The binder covered a patch of loops on a RidA family protein from a Chloroflexota bacterium. One stretch of this surface was rich in alanine and proline and carried an isoleucine, a second offered small polar side chains, and a third contributed an arginine. The binder was a nanobody of 112 residues. Nothing was tested at the bench, so every structure and every change in binding described here is a model's prediction.

Target sequence: MSQKVAISTNRAAAPIGPYSQGVRWDRLIFTASVPTSNPAHGAAPEGDVRAATRNALENIKAIVEAGGSSLDQVLKVTLYIRDMADFATINEVYTQYFANEPRPARSLVTVPAARSPVSFDAIAYVPE

Starting nanobody: EVQLVESGGGLVQAGGSLRLSCVASGITVEDSDLAWYRQPPGNERDWVATIIDELTEYADSVKGRFTVSRDNAKNTLYLQMNSLEPEDTATYYCWDGNNAIWGQGTLVTVSS

Folding the sequences together gives this model.
């Protein structure tokens, strides 16, 4: 019987609490919600929503790849936004990471009290 | 340039105490999302404790024995480790979640 397995990679921001970066069960991957810092790029400059979005999506990419998947195999994204004024900018970057059809299903949640302008989590599949 | 420098590690008997320090430059510890991790010999890094604003969280294995804190005037993060056990033997790292930066680590060895 398949057991869930923690996904851990030094290519994504380390957890800052009692959780895994991602979990794989069978051929499904679930990521944590991700920060706007990334080991390769460091922190996004304050107010730079494009860099923040890019860093967050690089964390998603690293986690799903460490689980044996890719961004093209993401099924669902939940998008967390602090301020809807940033939505168009976030979408411009998002489209670069999810360019291929069909794009993932997506939910949008606003979080005005968030410390970061944006975050994501994702569900992906590992192909047979 | 962001730098984190841990110190205070060493050899200690089981039941003893140590305080680790992480001196930061290039960031302000008061405004940062900071954590301690540890890497036991031959194992992966394990999360130990986090401090964000006034909130602290601890791994179950250390809760009640370890306390994370900071001294904003010295720009330093601390880990007070009490009632140490041989299983606490590890290299301890400071982690800055805002910049995705690790310190270089300080070795703690707990002998029986």
């Amino acid at each position: 019987m398949s057991q869930k397995v923690a996904i851990s990679t030094n290519r994504a921001a380390a957890p800052i609490g009692p959780y895994s970066q991602g979990v794989r069960w069978d051929r499904l991957i679930f990521t944590a919600s991700v920060p706007t810092s990334n080991p390769a790029h460091g922190a996004a400059p304050e107010g730079d929503v494009r860099a923040a979005t890019r860093n967050a999506l690089e964390n998603i990419k690293a986690i799903v790849e460490a689980g044996g998947s890719s961004l093209d195999q993401v099924l669902k994204v939940t998008l967390y936004i602090r301020d809807m004024a940033d939505f168009a900018t976030i979408n411009e970057v998002y489209t670069q990471y999810f360019a291929n059809e069909p794009r993932p299903a997506r939910s949008l949640v606003t979080v005005p009290a968030a410390r970061s302008p944006v975050s994501f989590d994702a569900i992906a599949y590992v192909p047979e | 340039e962001v730098q984190l420098v841990e110190s205070g590690g060493g050899l200690v008997q089981a039941g003893g105490s140590l305080r680790l320090s992480c001196v930061a430059s290039g960031i302000t510890v008061e405004d940062s999302d900071l954590a301690w991790y540890r890497q036991p010999p031959g194992n992966e890094r394990d999360w130990v404790a986090t401090i964000i604003d006034e909130l602290t969280e601890y791994a179950d294995s250390v809760k009640g024995r370890f306390t994370v804190s900071r001294d904003n005037a010295k720009n330093t993060l601390y880990l007070q480790m009490n009632s140490l056990e041989p299983e606490d033997t590890a290299t301890y790292y400071c982690w800055d979640g805002n910049n995705a930066i690790w310190g270089q680590g300080t070795l703690v060895t707990v002998s029986s």

Residues are numbered sequentially along each chain, not by an antibody scheme. In the starting design, the binder's Asp33 (CDR1) and Asp53 (CDR2) formed salt bridges with target Arg115. Its Tyr37 and Thr50 hydrogen-bonded to the backbone of target Pro15 and Ile16, respectively, while framework Trp47 and Trp102 lay against the same loop. CDR3 reached target Ala13, Ala14 and Ser37 to Pro39. A script chose the swaps, all in the binder, and each variant was compared with its parent, the best design up to that point.

The first variant combined W95A and N99A in CDR3, and computed binding went down sharply. Binder Trp95 had rested on target Ala13 and Ala14, whereas Asn99 only grazed target Ser37, Gly42 and Ala43. The variant had no reliable pose, and losing the broad indole ring was the likelier cause.

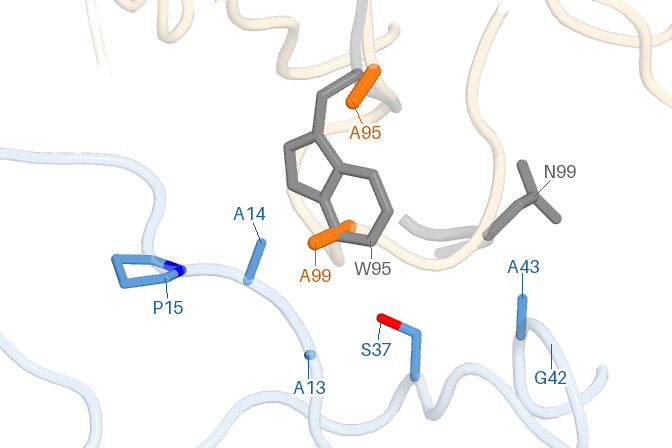
W95A and N99A are laid onto the parent's pose near target Ala13, Ala14 and Ser37, with old side chains gray, new ones orange and target residues blue. The close-ups each come from a single predicted structure, whose polar contacts are dashed; some don't hold up in repeat predictions, and the text doesn't count them.

With T28D in CDR1 and E57M in CDR2, computed binding went up. Binder position 28 made no lasting contact before or after. Glu57 had brushed target Pro18, and Met57 lightly touched both Pro18 and Ile16. An uncharged, flexible chain may suit those nonpolar neighbours better, though neither swap was tested alone. This variant became the parent.

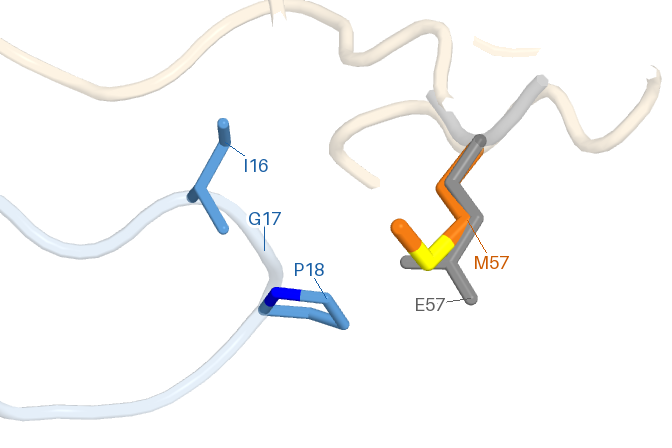
E57M is shown beside target Ile16, Gly17 and Pro18.

D31E and A35K, both in CDR1, sent computed binding far down. In the parent, Asp31 had slight contact with target Arg115, and Ala35 with target Ile16. No dependable pose emerged. The glutamate kept its charge, so suspicion fell mainly on the long, charged lysine beside a hydrophobic residue.

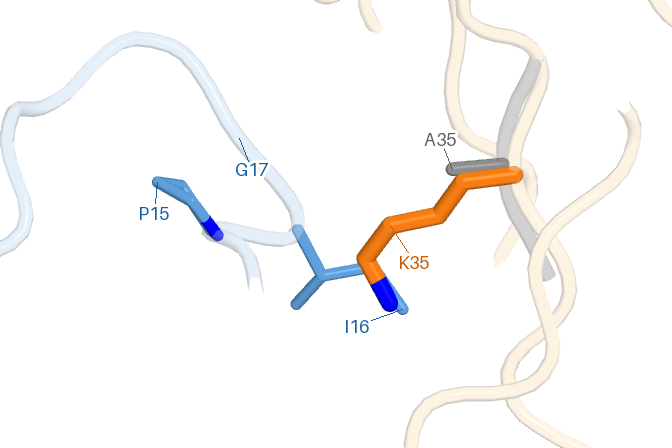
A35K is overlaid on the parent's pose by target Pro15, Ile16 and Gly17.

Computed binding fell steeply with the CDR3 pair N99D and A100I. Binder Ala100 had sat against target Ser37 and Asn38, with Asn99 at the fringe of the interface. The model could not place this variant with confidence, leaving either the new charge or the branched isoleucine as a possible cause.

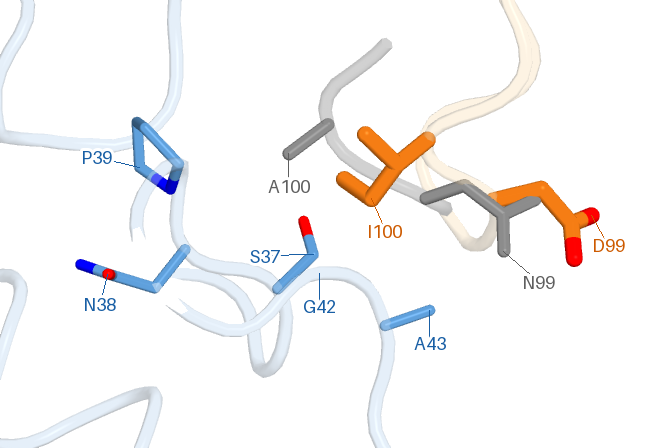
N99D and A100I appear with target Ser37, Asn38, Pro39 and Ala43.

Next came D33I and T50F, which lowered computed binding greatly. Isoleucine could not reproduce the salt bridge from binder Asp33 to target Arg115. Phenylalanine lacked the hydroxyl with which Thr50 could bond to the backbone of target Ile16, and was much bulkier. Either change might explain why no clear pose remained.

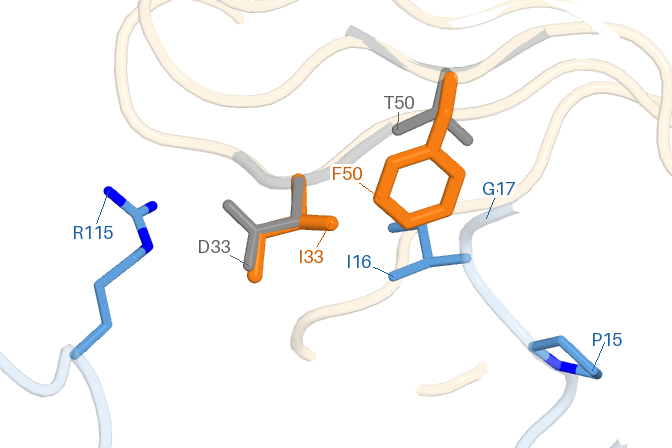
D33I and T50F are laid onto the parent's pose near target Ile16 and Arg115.

A variant carrying L34K, A35W and G97I showed a large drop in computed binding. The binder's Leu34 and Ala35 had just reached target Ile16, and the backbone of Gly97 in CDR3 had bonded to target Ser37. The new pose was uncertain. Position 34 usually points into a nanobody's core, so lysine could have disturbed the fold, while tryptophan could have crowded the interface.

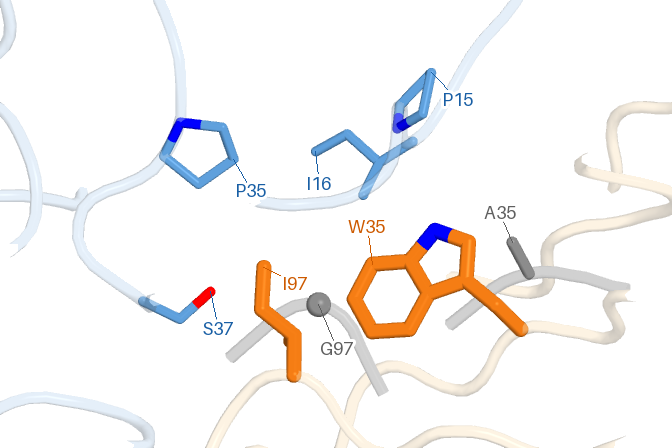
A35W and G97I are drawn with target Pro15, Ile16, Pro35 and Ser37.

For D33K, L34V and M57F, computed binding went down a long way. Binder Lys33 lay against target Ile16 and Arg115, putting a positive charge near the arginine where a salt bridge had been. Val34 and Phe57 also lost their predecessors' faint contacts with Ile16. Charge repulsion was the most plausible explanation.

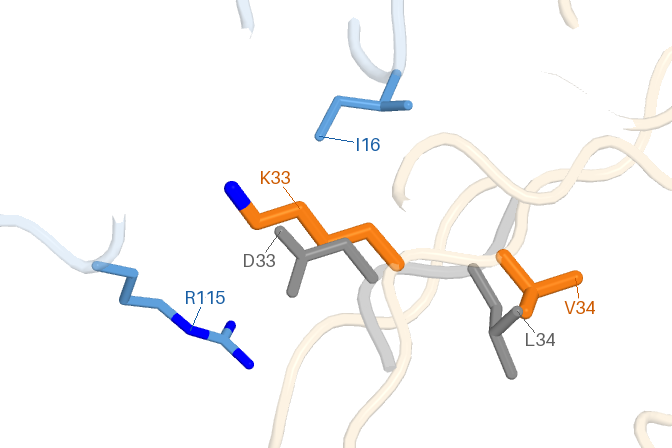
D33K and L34V are shown near target Ile16 and Arg115.

Changing CDR3 by W95V, N99Y and A100V brought computed binding down markedly. Binder Tyr99 settled on target Ala43, and Val100 added contacts with target Ala13 and Pro39. Binder Ala35 also pressed closer to target Ile16, and the backbone of binder Asn98 bonded to target Ser37. Val95, however, gave up the tryptophan's hold on target Ala13 and Ala14 and merely skimmed Ile16. The gains apparently could not replace the ring.

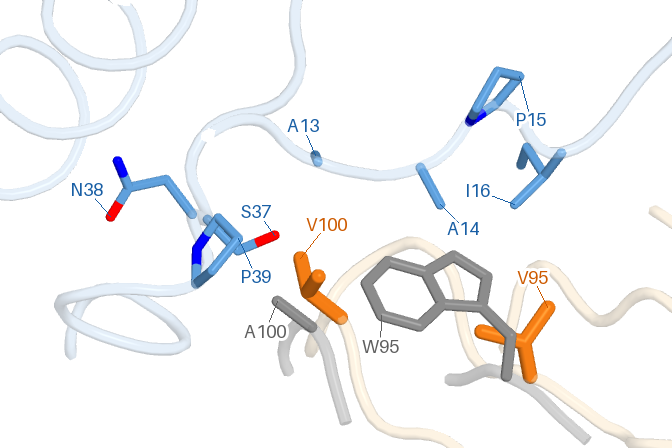
W95V and A100V appear among target Ala13 to Ile16 and Ser37 to Pro39.

A35L, W95L and N98D together pushed computed binding far below the parent's. Binder Leu35 fitted against target Ile16, but Leu95 scarcely reached target Ala14, and Asp98 in CDR3 only brushed target Arg115. Elsewhere, the binder's Tyr37 gained contact with Ala14, while its Asp53 lost the salt bridge, Thr50 its packing on Ile16, and Ala100 its packing on target Ser37. Such scattered changes suggested that the whole binder had shifted.

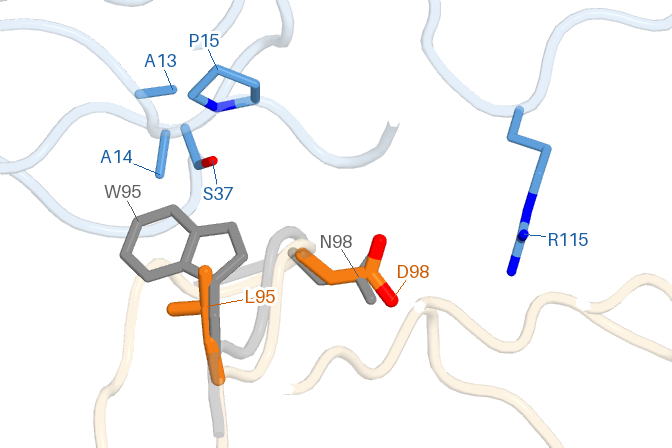
W95L and N98D are drawn with target Ala13, Ala14, Ser37 and Arg115.

The swaps W95F, N99T and A100H raised computed binding. Binder Phe95 kept an aromatic ring on target Ala14 and met Ile16 in place of Ala13. Thr99 rested on target Ala43. His100 covered target Ala13, Asn38 and Pro39 and hydrogen-bonded to the backbone of Ala14, plausibly making up for the smaller ring at 95. All three swaps passed into the new parent.

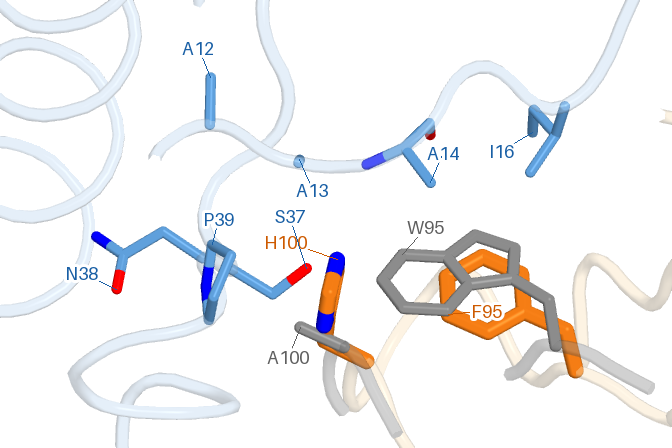
W95F and A100H are shown with target Ala13, Ala14, Ile16, Asn38 and Pro39.

When D31Q and A35Q were introduced, computed binding dropped heavily. In this parent, binder Asp31 had a backbone hydrogen bond with target Arg115, and Ala35 was in light contact with target Ile16. No trustworthy pose was found. Removing an acid near the arginine may have hurt, as may a longer polar chain beside the isoleucine.

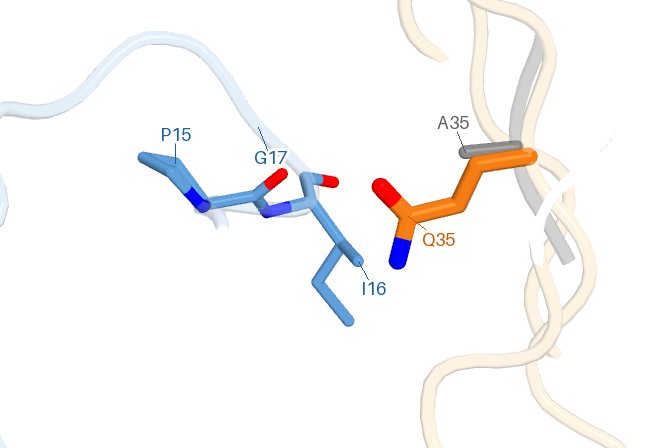
A35Q is overlaid on the parent's pose next to target Pro15, Ile16 and Gly17.

With F95W, G97Q and H100A, computed binding rose. Binder Trp95 returned to target Ala13 and Ala14, and Ala100 to target Ser37 and Asn38, giving up the histidine's hydrogen bond. Gln97 kept the backbone bond to Ser37 and added a side chain that lay on target Ile16 and Pro35. Since the other two swaps restored earlier residues, glutamine probably helped by filling space that glycine had left empty. This variant took over as parent.

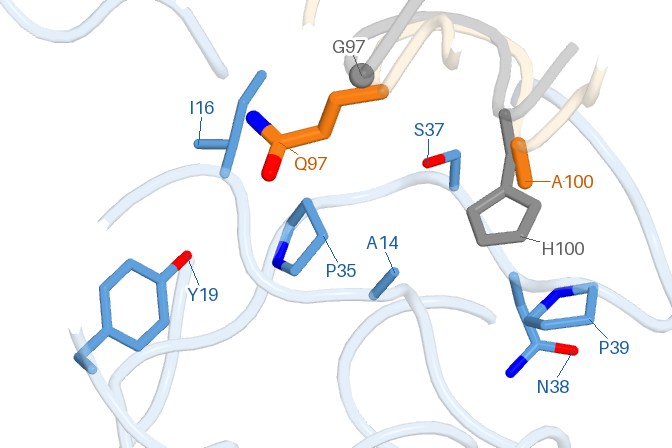
G97Q and H100A appear with target Ile16, Pro35, Ser37 and Asn38.

Computed binding went down substantially for D33W, Q97T and T99W. Binder Trp33 leaned on target Ile16 and Arg115 but could form no salt bridge. The shorter Thr97 retained Ile16 and the bond to target Ser37, yet missed target Pro35. Trp99 gained a firmer contact with target Ala43, which seemingly did not offset these losses.

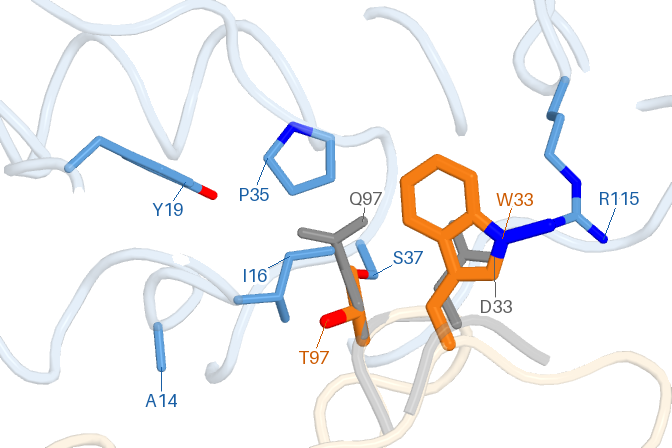
D33W and Q97T are drawn near target Ile16, Pro35, Ser37 and Arg115.

T50R, T99S and A100L produced a steep fall in computed binding. Binder Thr50 had both touched target Ile16 and bonded to its backbone, Ala100 had nestled against target Ser37 and Asn38, and Thr99 had been peripheral. The variant found no settled pose, perhaps because arginine and leucine were too long for sites that had held small residues.

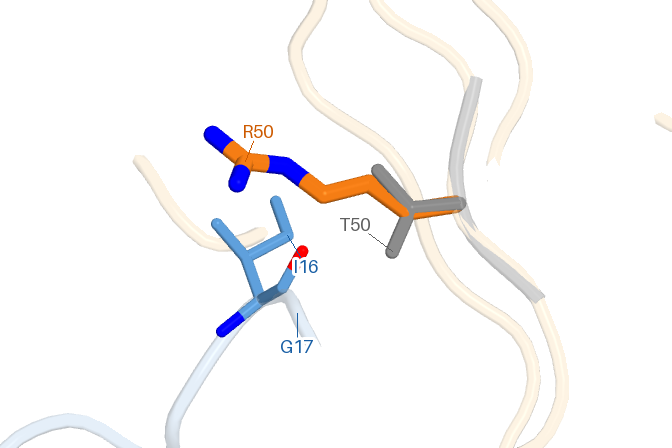
T50R is laid onto the parent's pose beside target Ile16 and Gly17.

Under D33L, D53N and A100V, computed binding declined severely. The first two swaps removed both of the binder's salt-bridge partners for target Arg115, and the third put a branched side chain by target Ser37 and Asn38. The pose became unreliable. Asparagine resembles aspartate in shape, but it cannot supply the charge that presumably held this end of the interface.

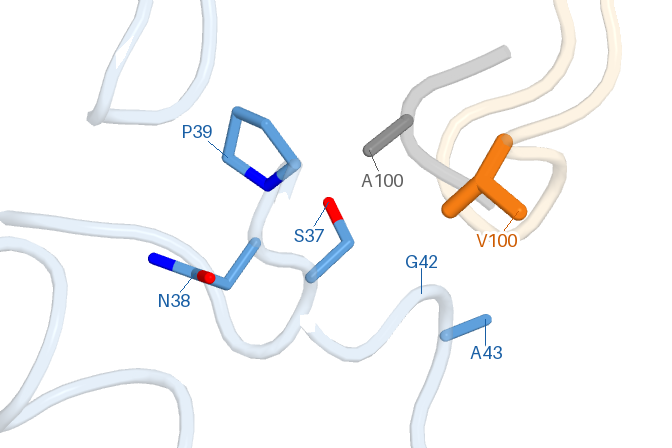
A100V is shown with target Ser37, Asn38 and Pro39.

Pairing M57E with Q97L took computed binding well down. Binder Met57 had lightly touched target Ile16 and Pro18, while Gln97 had spanned target Ile16 and Pro35. The variant could not be placed reliably. Glu57 had been compatible with a pose in the starting design, which hinted that leucine fitted poorly at 97.

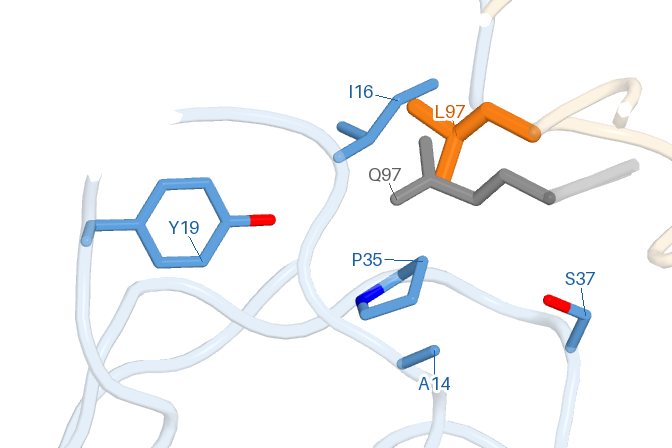
Q97L appears near target Ile16, Tyr19, Pro35 and Ser37.

A35Y, Q97N and T99G gave a large decrease in computed binding. Tyrosine added bulk where binder Ala35 had approached target Ile16, asparagine shortened the chain that had reached target Pro35, and glycine may have loosened CDR3 near target Ala43. Without a credible pose, these effects could not be separated.

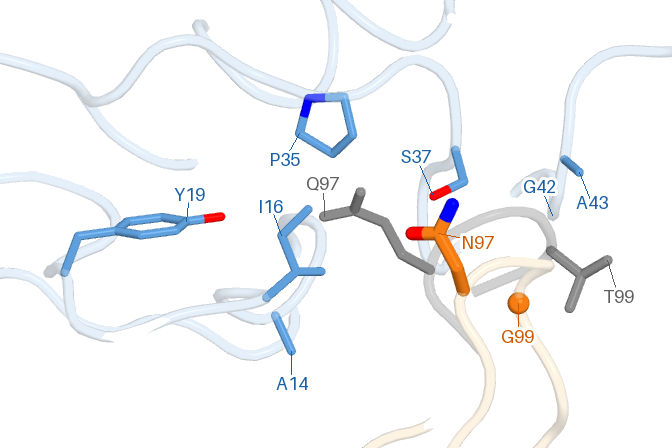
Q97N and T99G are drawn with target Ile16, Pro35, Ser37 and Ala43.

The best design overall came from the F95W, G97Q and H100A variant, and differed from the start by T28D, E57M, G97Q and N99T. Its computed binding was far above the starting design's, although the predicted interface was only moderately confident.

Final nanobody: EVQLVESGGGLVQAGGSLRLSCVASGIDVEDSDLAWYRQPPGNERDWVATIIDELTMYADSVKGRFTVSRDNAKNTLYLQMNSLEPEDTATYYCWDQNTAIWGQGTLVTVSS

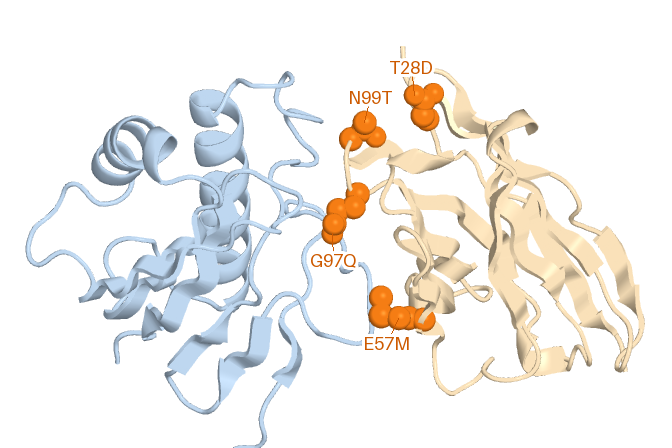
The final complex is shown with the target pale blue, the binder pale orange and the side chains that differ from the start as orange spheres.

Because swaps always came in groups, the lessons for single positions remain inferences. The predictions favored acids at binder positions 33 and 53 to pair with target Arg115, with binder Ile52 lying alongside. Against the target loop from Ala13 to Pro18, they favored an aromatic ring at 95 and a small hydroxyl-bearing threonine at 50, supported by the unchanged Tyr37, Trp47 and Trp102. Glutamine suited binder position 97, reaching target Ile16 and Pro35 while its backbone bonded to Ser37. Methionine at 57 and threonine at 99 were acceptable at the edges, and position 100 took alanine or, alongside Phe95, histidine.

The predictions argued against anything larger than alanine at binder position 35, a neutral or positive residue at 33, bulk at 50, and an aliphatic residue at 95. Branched hydrophobic side chains at 97 and 100 also appeared only in poorer variants. Extra contacts at the rim never rescued computed binding once a salt bridge to target Arg115 or the ring at binder position 95 was gone.